The binder covered a surface of profilin from Rhodosorus marinus that spans a helix, the neighbouring strands and several loops, and mixes arginines with hydrophobic side chains. The binder was a nanobody, numbered here sequentially along its chain and not by an antibody scheme.

Target sequence: MGGKDPKLEKKLIAAASDWKRAVVFTEEKVLASNWEVQISDLKPFCTAFRDRDATIAAGFDLQADHFDVNRWHDDYSPMLANGRRGDALSGEGIALAKMGTTFVLVTFTYPVVSALAMSQLRDFCRAEFSS

Starting nanobody: DVQLVESGGGSVQAGGSLRLSCAASGRTSSIDAMAWFRQAPGKEREFVVAIEKYDGFISYADSVKGRFTISVDNAKDTVYLQMNSLKPEDTAVYYCAAYTVDMRADGDSQYWGLGTQVTVSS

A model of the two together, with the target as the first chain:
Amino acid sequence: MGGKDPKLEKKLIAAASDWKRAVVFTEEKVLASNWEVQISDLKPFCTAFRDRDATIAAGFDLQADHFDVNRWHDDYSPMLANGRRGDALSGEGIALAKMGTTFVLVTFTYPVVSALAMSQLRDFCRAEFSS
Amino acid sequence: DVQLVESGGGSVQAGGSLRLSCAASGRTSSIDAMAWFRQAPGKEREFVVAIEKYDGFISYADSVKGRFTISVDNAKDTVYLQMNSLKPEDTAVYYCAAYTVDMRADGDSQYWGLGTQVTVSS
């Protein structure tokens, strides 16, 4: 069952004022989250960066929600992928970062645009997991 | 390293129309999204509309849907906001925002204009 990291969770919740759902995880366990999520919900994301074309074709499934994936940055650390669900008037974005063995997944709605979410996620990952 | 200049604000009676412009300069090739926000006196800045350049996805705030239309002229690095059926509640300073994504960068990812006043009288 791996335990959450209370210091990291406090930092995630502070950063998540702009994000709807946010979770930090590894292949084995959830480290921090702002909503009810199990590692079994997140395992498919752990292989997302192994095959760009397969991931874009499949999209992301987060619990009951399906997101199309249409943006990809894998040439620097963290690696980032981004997608969206819903229509232009009520859509929700998703962004996944991988830095080493750690993943961060966020969802967001306007006023947070994908570019902002990705930049925030990049900076969060670099601040928390760089060494 | 992106500068934004808004124009087109002014005064109009309720039911009227205005067209705002936001011209971007500087490192405009790095702009990944543009947006309009507004701030009425005594209120927090609120979202109006955004357009994401990579897929053309547009999202409008509920309060402006059907009345406002965003468009982009990429040759001029300019975004427009066509505001129709204006209401007194639309009175605000309107700000343009631009967003960049550069995975190598550790600098600013969000840029703001100085704003343009829109006043709608009843």

Every structure and outcome here was computed, by comparing predicted interfaces, and none was measured. Each round made one or more swaps in the nanobody and compared the result with the parent, the best design up to that point.

Round 1 tried D102G in CDR3, where the aspartate's backbone hydrogen-bonded to target R122. The variant's predicted engagement with the target faded. Glycine kept that bond, but binder M103 lost target H73 and L80, and binder D32 lost target A115. Glycine's flexibility may have unsettled the loop.

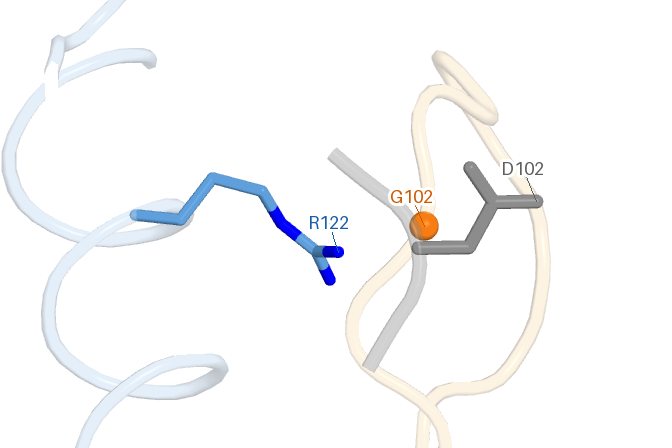
D102G beside target R122, with the old side chain gray, the new one orange and target residues blue. Throughout, dashed lines are the polar contacts of just the one model drawn; some don't hold up in repeat predictions, and the text doesn't count them.

Round 2 made D32Y in CDR1. The aspartate formed a salt bridge with target R71 and rested against A115. The swap loosened predicted binding severely, and no reliable bound arrangement emerged. Tyrosine removes the charge and adds bulk, and either could have been responsible.

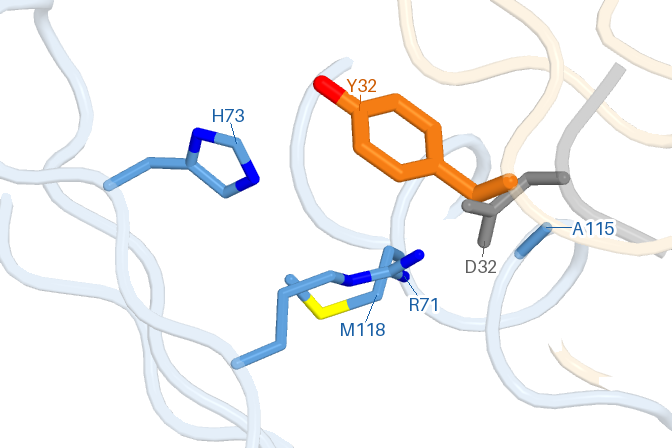
D32Y with target R71, H73, A115 and M118.

Round 3 combined S59F + A105Y. S59 in CDR2 hydrogen-bonded to the backbone of target A88, while the backbone of A105 in CDR3 bonded to target R122 and R126. The predicted outcome was a gain, and this became the parent. F59 lay against target R84 and V113, Y105 kept the backbone bonds, and binder G107 added one to R122, although binder D106 now sat near the like-charged target D123. Extra buried surface may have helped, but neither swap was tested alone.

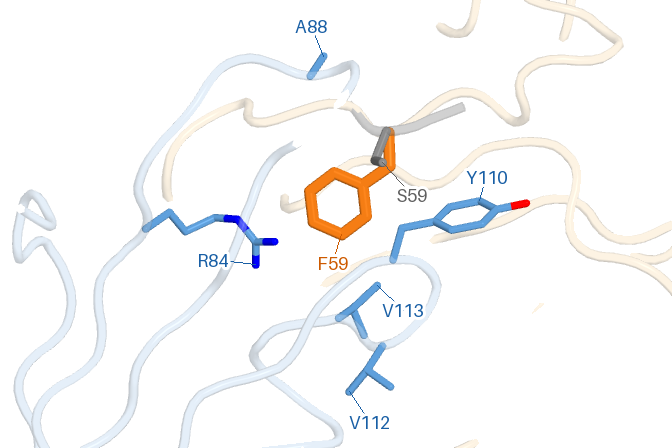
S59F with target R84, A88, Y110, V112 and V113.

Round 4 tested I58H + D102I. I58 in CDR2 only grazed target A88, and D102 made its backbone bond to R122. Modelled binding appeared unaffected, so the parent stayed. H58 gained a backbone bond to A88 and contact with target L89, while framework F47 lost target Y110. I102 still bonded to R122, suggesting that an acid was not needed there.

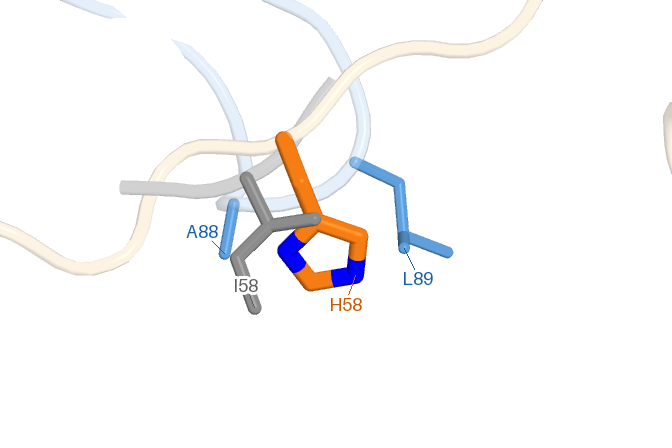
I58H with target A88 and L89.

Round 5 brought F57W + T100H. F57 in CDR2 leaned on target R84, D87 and A88, and T100 in CDR3 brushed target A115 and S119. No change in affinity was predicted, and neither swap was kept. Tryptophan also reached target G91, while histidine remained as peripheral as threonine. Both positions apparently had room for a larger ring but little use for it.

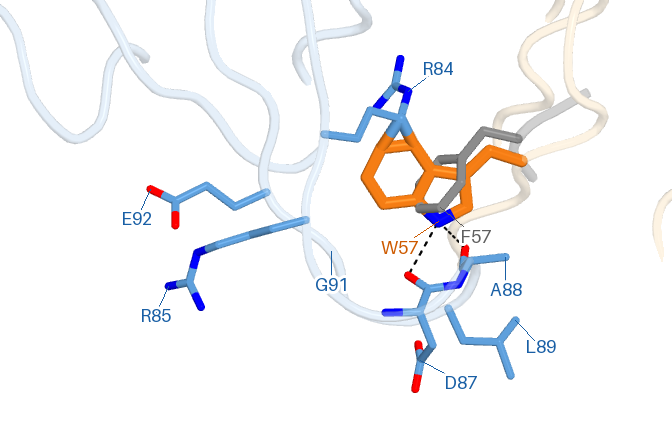
F57W with target R84, D87, A88, G91 and nearby residues.

Round 6 made A50W in CDR2, where alanine lay just within reach of target V113. The predicted grip was far looser than the parent's, and the nanobody could not be placed with confidence. A lightly touching residue need not have free space around it, and tryptophan probably did not fit.

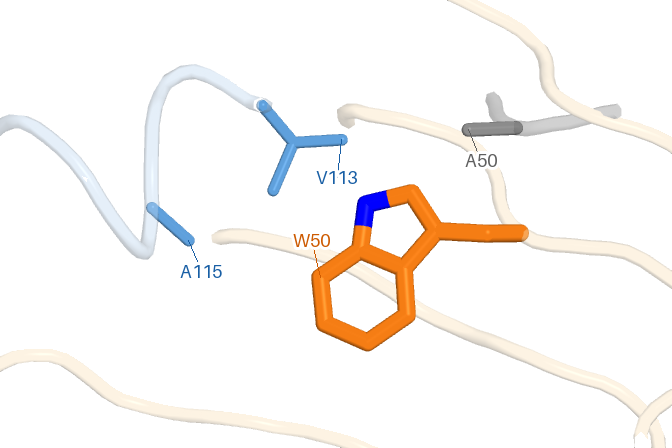
A50W with target V113 and A115.

Round 7 paired Y99F + T100V in CDR3. Y99 sat against target V113 and L116, and T100 skimmed A115 and S119. Predicted engagement weakened. F99 held the same partners and the backbone of V100 bonded to S119, but binder G107 lost its bond to target R122. Each swap removed a hydroxyl, which might have shifted the loop, though their effects could not be separated.

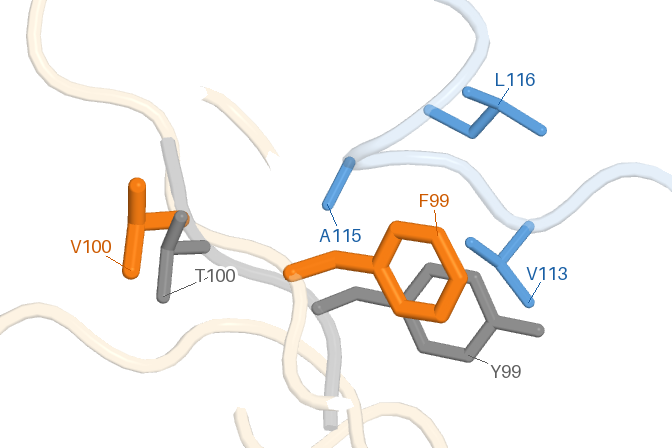
Y99F + T100V with target V113, A115 and L116.

Round 8 introduced V101L + Y105R in CDR3. V101 touched target H73 and A115, and Y105 bonded through its backbone to R122 and R126. Together they tightened predicted binding and were carried forward. L101 contacted H73 and target M118, and R105 preserved the backbone bonds. In CDR2, Y54 gained hydrogen bonds to target N70 and R84, and D55 a salt bridge to R84. The longer leucine may have seated the nanobody better, but the credit belongs to the pair.

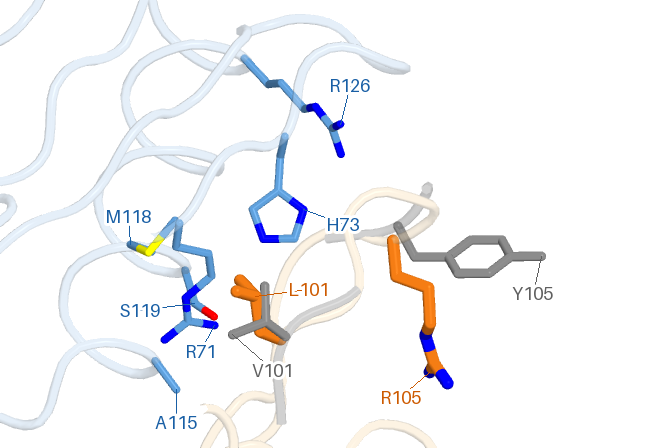
V101L + Y105R with target R71, H73, A115, M118, S119 and R126.

Round 9 tried Y99M, replacing the ring that covered target V113 and L116. Against the parent, the predicted result was a large loss. Methionine kept only V113, with binder Q110 now touching L116. Binder Y54 also traded its bonds to N70 and R84 for one to the N70 backbone. A flexible chain probably covered this hydrophobic patch less well than a flat ring.

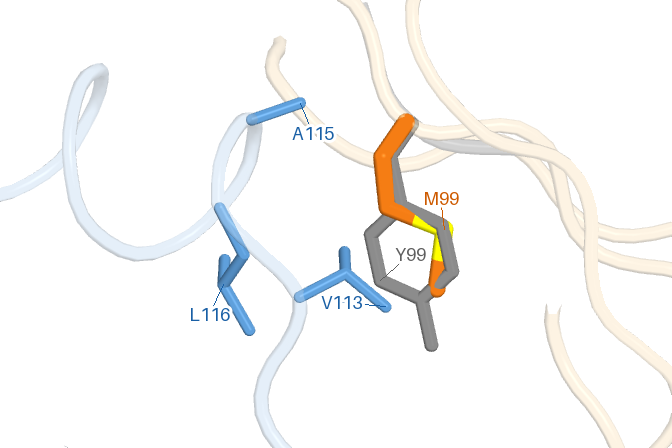
Y99M with target V113, A115 and L116.

Round 10 combined D32T + G107K. D32 paired with target R71 and touched A115, while the backbone of G107 in CDR3 bonded to target R122 and D123. Modelled binding appeared greatly diminished. T32 touched R71 without a salt bridge, K107 kept only the R122 bond, and binder A33 lost target V113. Losing the acid is a plausible cause, consistent with D32Y, but lysine among the helix's arginines could also have hurt.

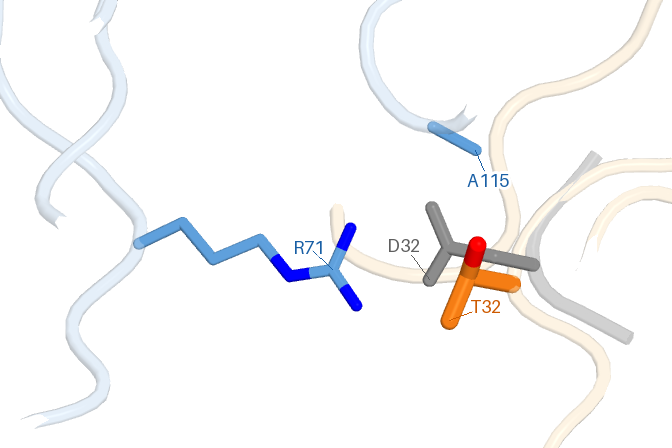
D32T with target R71 and A115.

Round 11 tested A33H + S109D. A33 in CDR1 sat against target V113, and S109 in CDR3 was at the fringe of target L116 and S119. A large loss of affinity was predicted, with no dependable model of the complex. Histidine may have crowded V113, as tryptophan seemed to from position 50, or the new charge may have been unwelcome near L116.

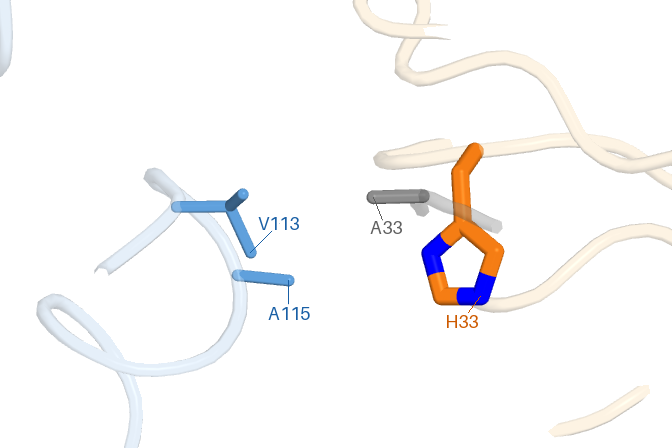
A33H with target V113 and A115.

Round 12 made E52T + Y54T in CDR2. E52 formed a salt bridge with target R84 and hydrogen-bonded to both the side chain and backbone of S114. Y54 bonded to target N70 and R84 and lay against N70 and R71. The modelled grip was much looser than before. T52 merely brushed V113, T54 engaged only R71, and binder D55 lost its salt bridge. The threonines were probably too short to sustain this polar network.

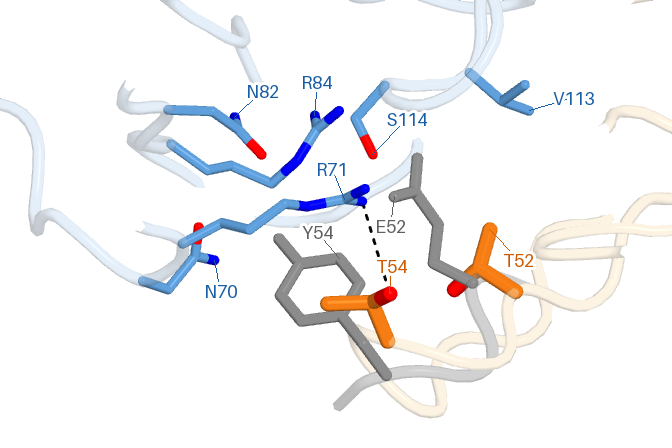
E52T + Y54T with target N70, R71, N82, R84, V113 and S114.

Round 13 made D102E, lengthening the residue whose backbone bonded to target R122. Predicted engagement remained steady, and the parent was retained. That bond persisted, and small changes went both ways: binder R104 gained a hydrogen bond to target Y76, while binder L101 lost H73. With glutamate and isoleucine tolerated but glycine disfavored, this position seemed to matter mainly for backbone shape.

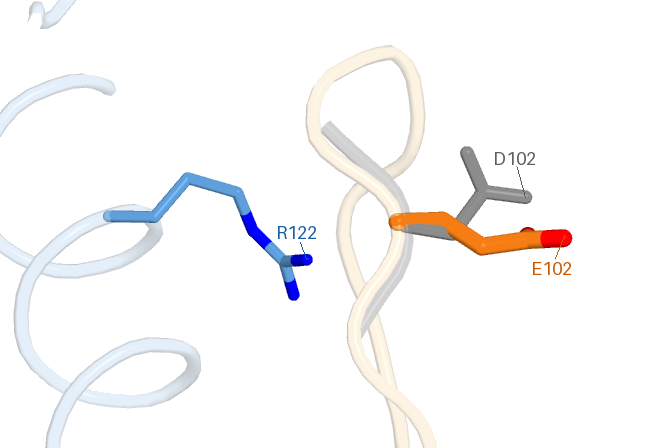
D102E with target R122.

Round 14 paired Y54R + L101N. Y54 engaged target N70, R71 and R84, and L101 nestled against target H73 and M118. These swaps sharply loosened predicted binding. R54 touched R71 and bonded to the N70 backbone but lost R84. N101 hardly reached H73, and binder T100 and D102 lost their backbone bonds to the helix. A positive charge among arginines and a polar group at a hydrophobic site were both plausible liabilities.

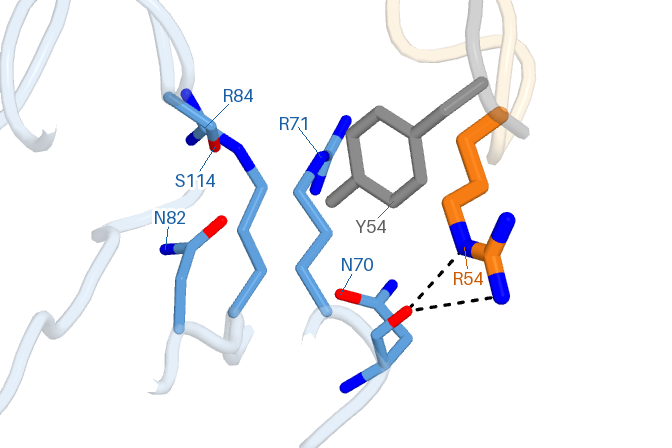
Y54R with target N70, R71, N82, R84 and S114.

Round 15 tried Y99F + D106F. Y99 covered target V113 and L116, while D106 in CDR3 formed a salt bridge with target R126 but lay near the negative D123. The predicted outcome was a wash, and neither swap was adopted. F99 kept its partners, and F106 rested against D123 and R126. Removing an attraction and a repulsion together may have evened out. The result also suggested that the Y99 hydroxyl was dispensable in this setting.

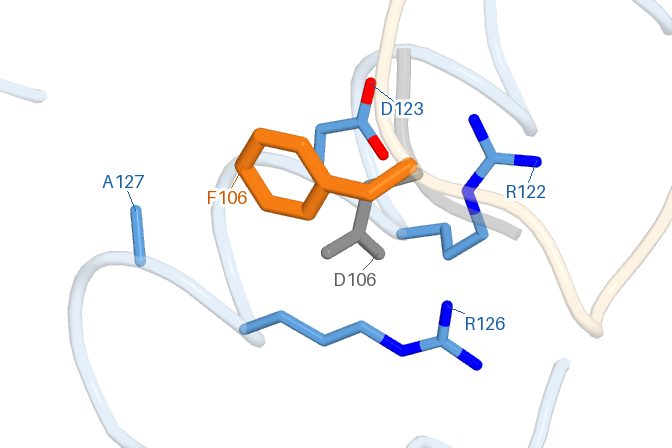
D106F with target R122, D123, R126 and A127.

Round 16 tested D55F, where aspartate hydrogen-bonded to target N70 and paired with R84. Predicted binding appeared unchanged, so the parent stood. Phenylalanine simply lay against N70, and binder Y54 lost its hydrogen bonds too. The contacts do not readily explain why these losses cost so little.

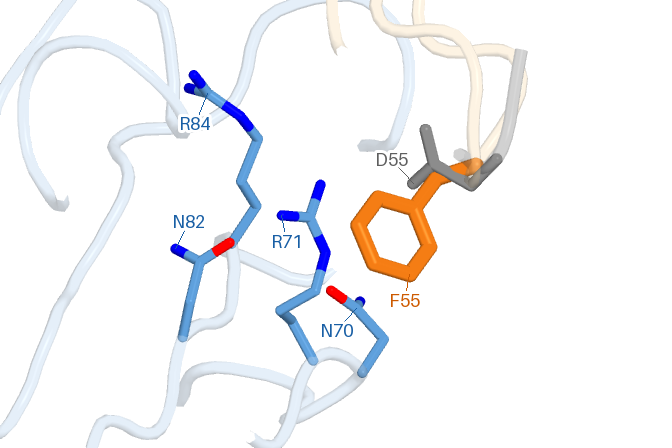
D55F with target N70, R71, N82 and R84.

Round 17 brought F57R + F59S. F57 touched target R84 and A88, and F59 touched A88 and Y110. Predicted affinity stayed about level, and the swaps were set aside. R57 remained against R84 despite their like charges, and the restored S59 hydrogen-bonded to Y110. That bond may have compensated, and neither ring looked essential, a caution against crediting round 3 to F59 alone.

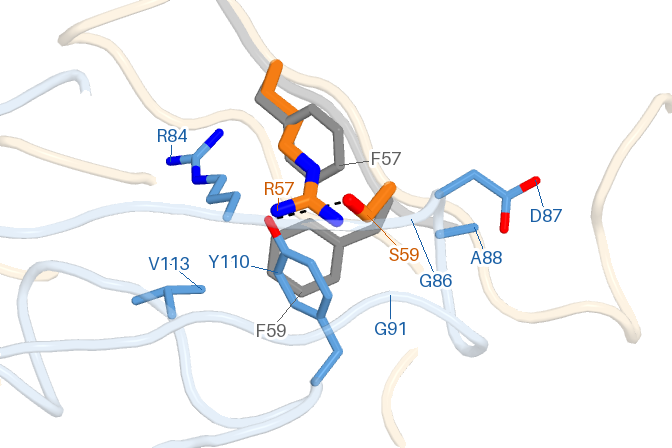
F57R + F59S with target R84, A88, Y110 and nearby residues.

Round 18 made D106E, at the aspartate that paired with target R126 and sat near D123. The predicted grip was tighter than before, making this the parent. E106 lay against R126 without a salt bridge and was still close to D123. Elsewhere, binder F37, A50 and F57 gained contacts with target P111, Y110 and G91 respectively, while binder K65 lost L89. The longer side chain may have allowed better overall seating, since the local charges do not explain the gain.

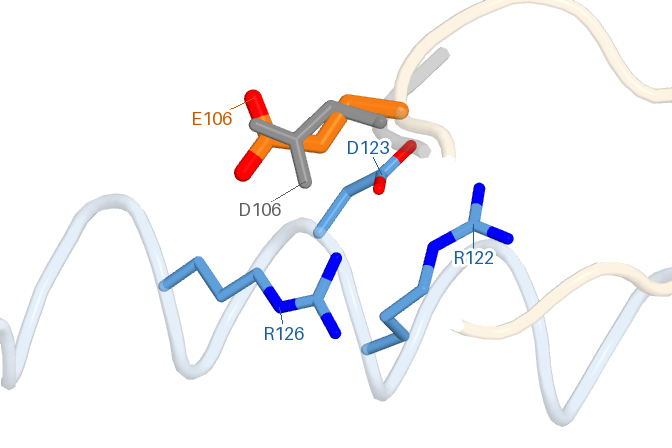
D106E with target R122, D123 and R126.

That variant was the best overall. It differed from the start by S59F + V101L + A105R + D106E, and was predicted to bind far better, with a confidently modelled interface.

Final nanobody: DVQLVESGGGSVQAGGSLRLSCAASGRTSSIDAMAWFRQAPGKEREFVVAIEKYDGFIFYADSVKGRFTISVDNAKDTVYLQMNSLKPEDTAVYYCAAYTLDMRREGDSQYWGLGTQVTVSS

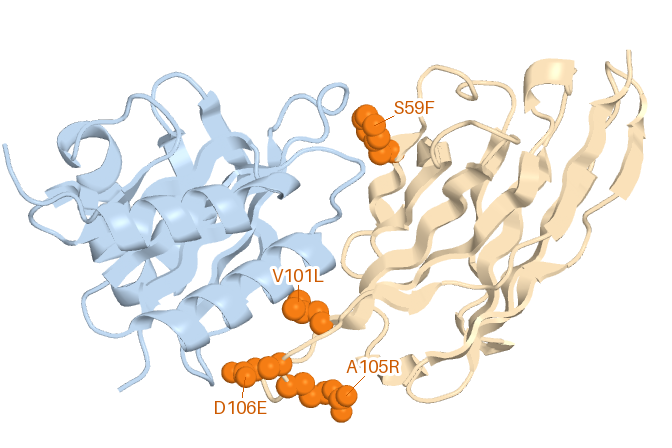
The final complex, with the target pale blue, the binder pale orange and side chains that differ from the start as orange spheres.

For this target, the predictions favored a binder that meets the arginines on the strands with acidic and hydrogen-bonding groups: D32 facing target R71, and E52 and Y54 reaching target S114, N70 and R84. Around target V113 they favored small residues at binder positions 33 and 50, with an aromatic ring at 99 extending over L116. Leucine at 101 suited target M118, and M103 stayed against H73, Y76 and L80, though it was never varied. Along the helix, the CDR3 backbone supplied hydrogen bonds to target S119, R122, D123 and R126, and glutamate was preferred at 106. Binder positions 55, 57, 58 and 59 looked more forgiving.

The predictions argued against bulk at 50, glycine at 102, methionine at 99 and giving up the acid at 32. On evidence from paired swaps only, they also disfavored bulk at 33, shortening 52 and 54, a positive charge at 54 or 107, a polar residue at 101 and an acid at 109.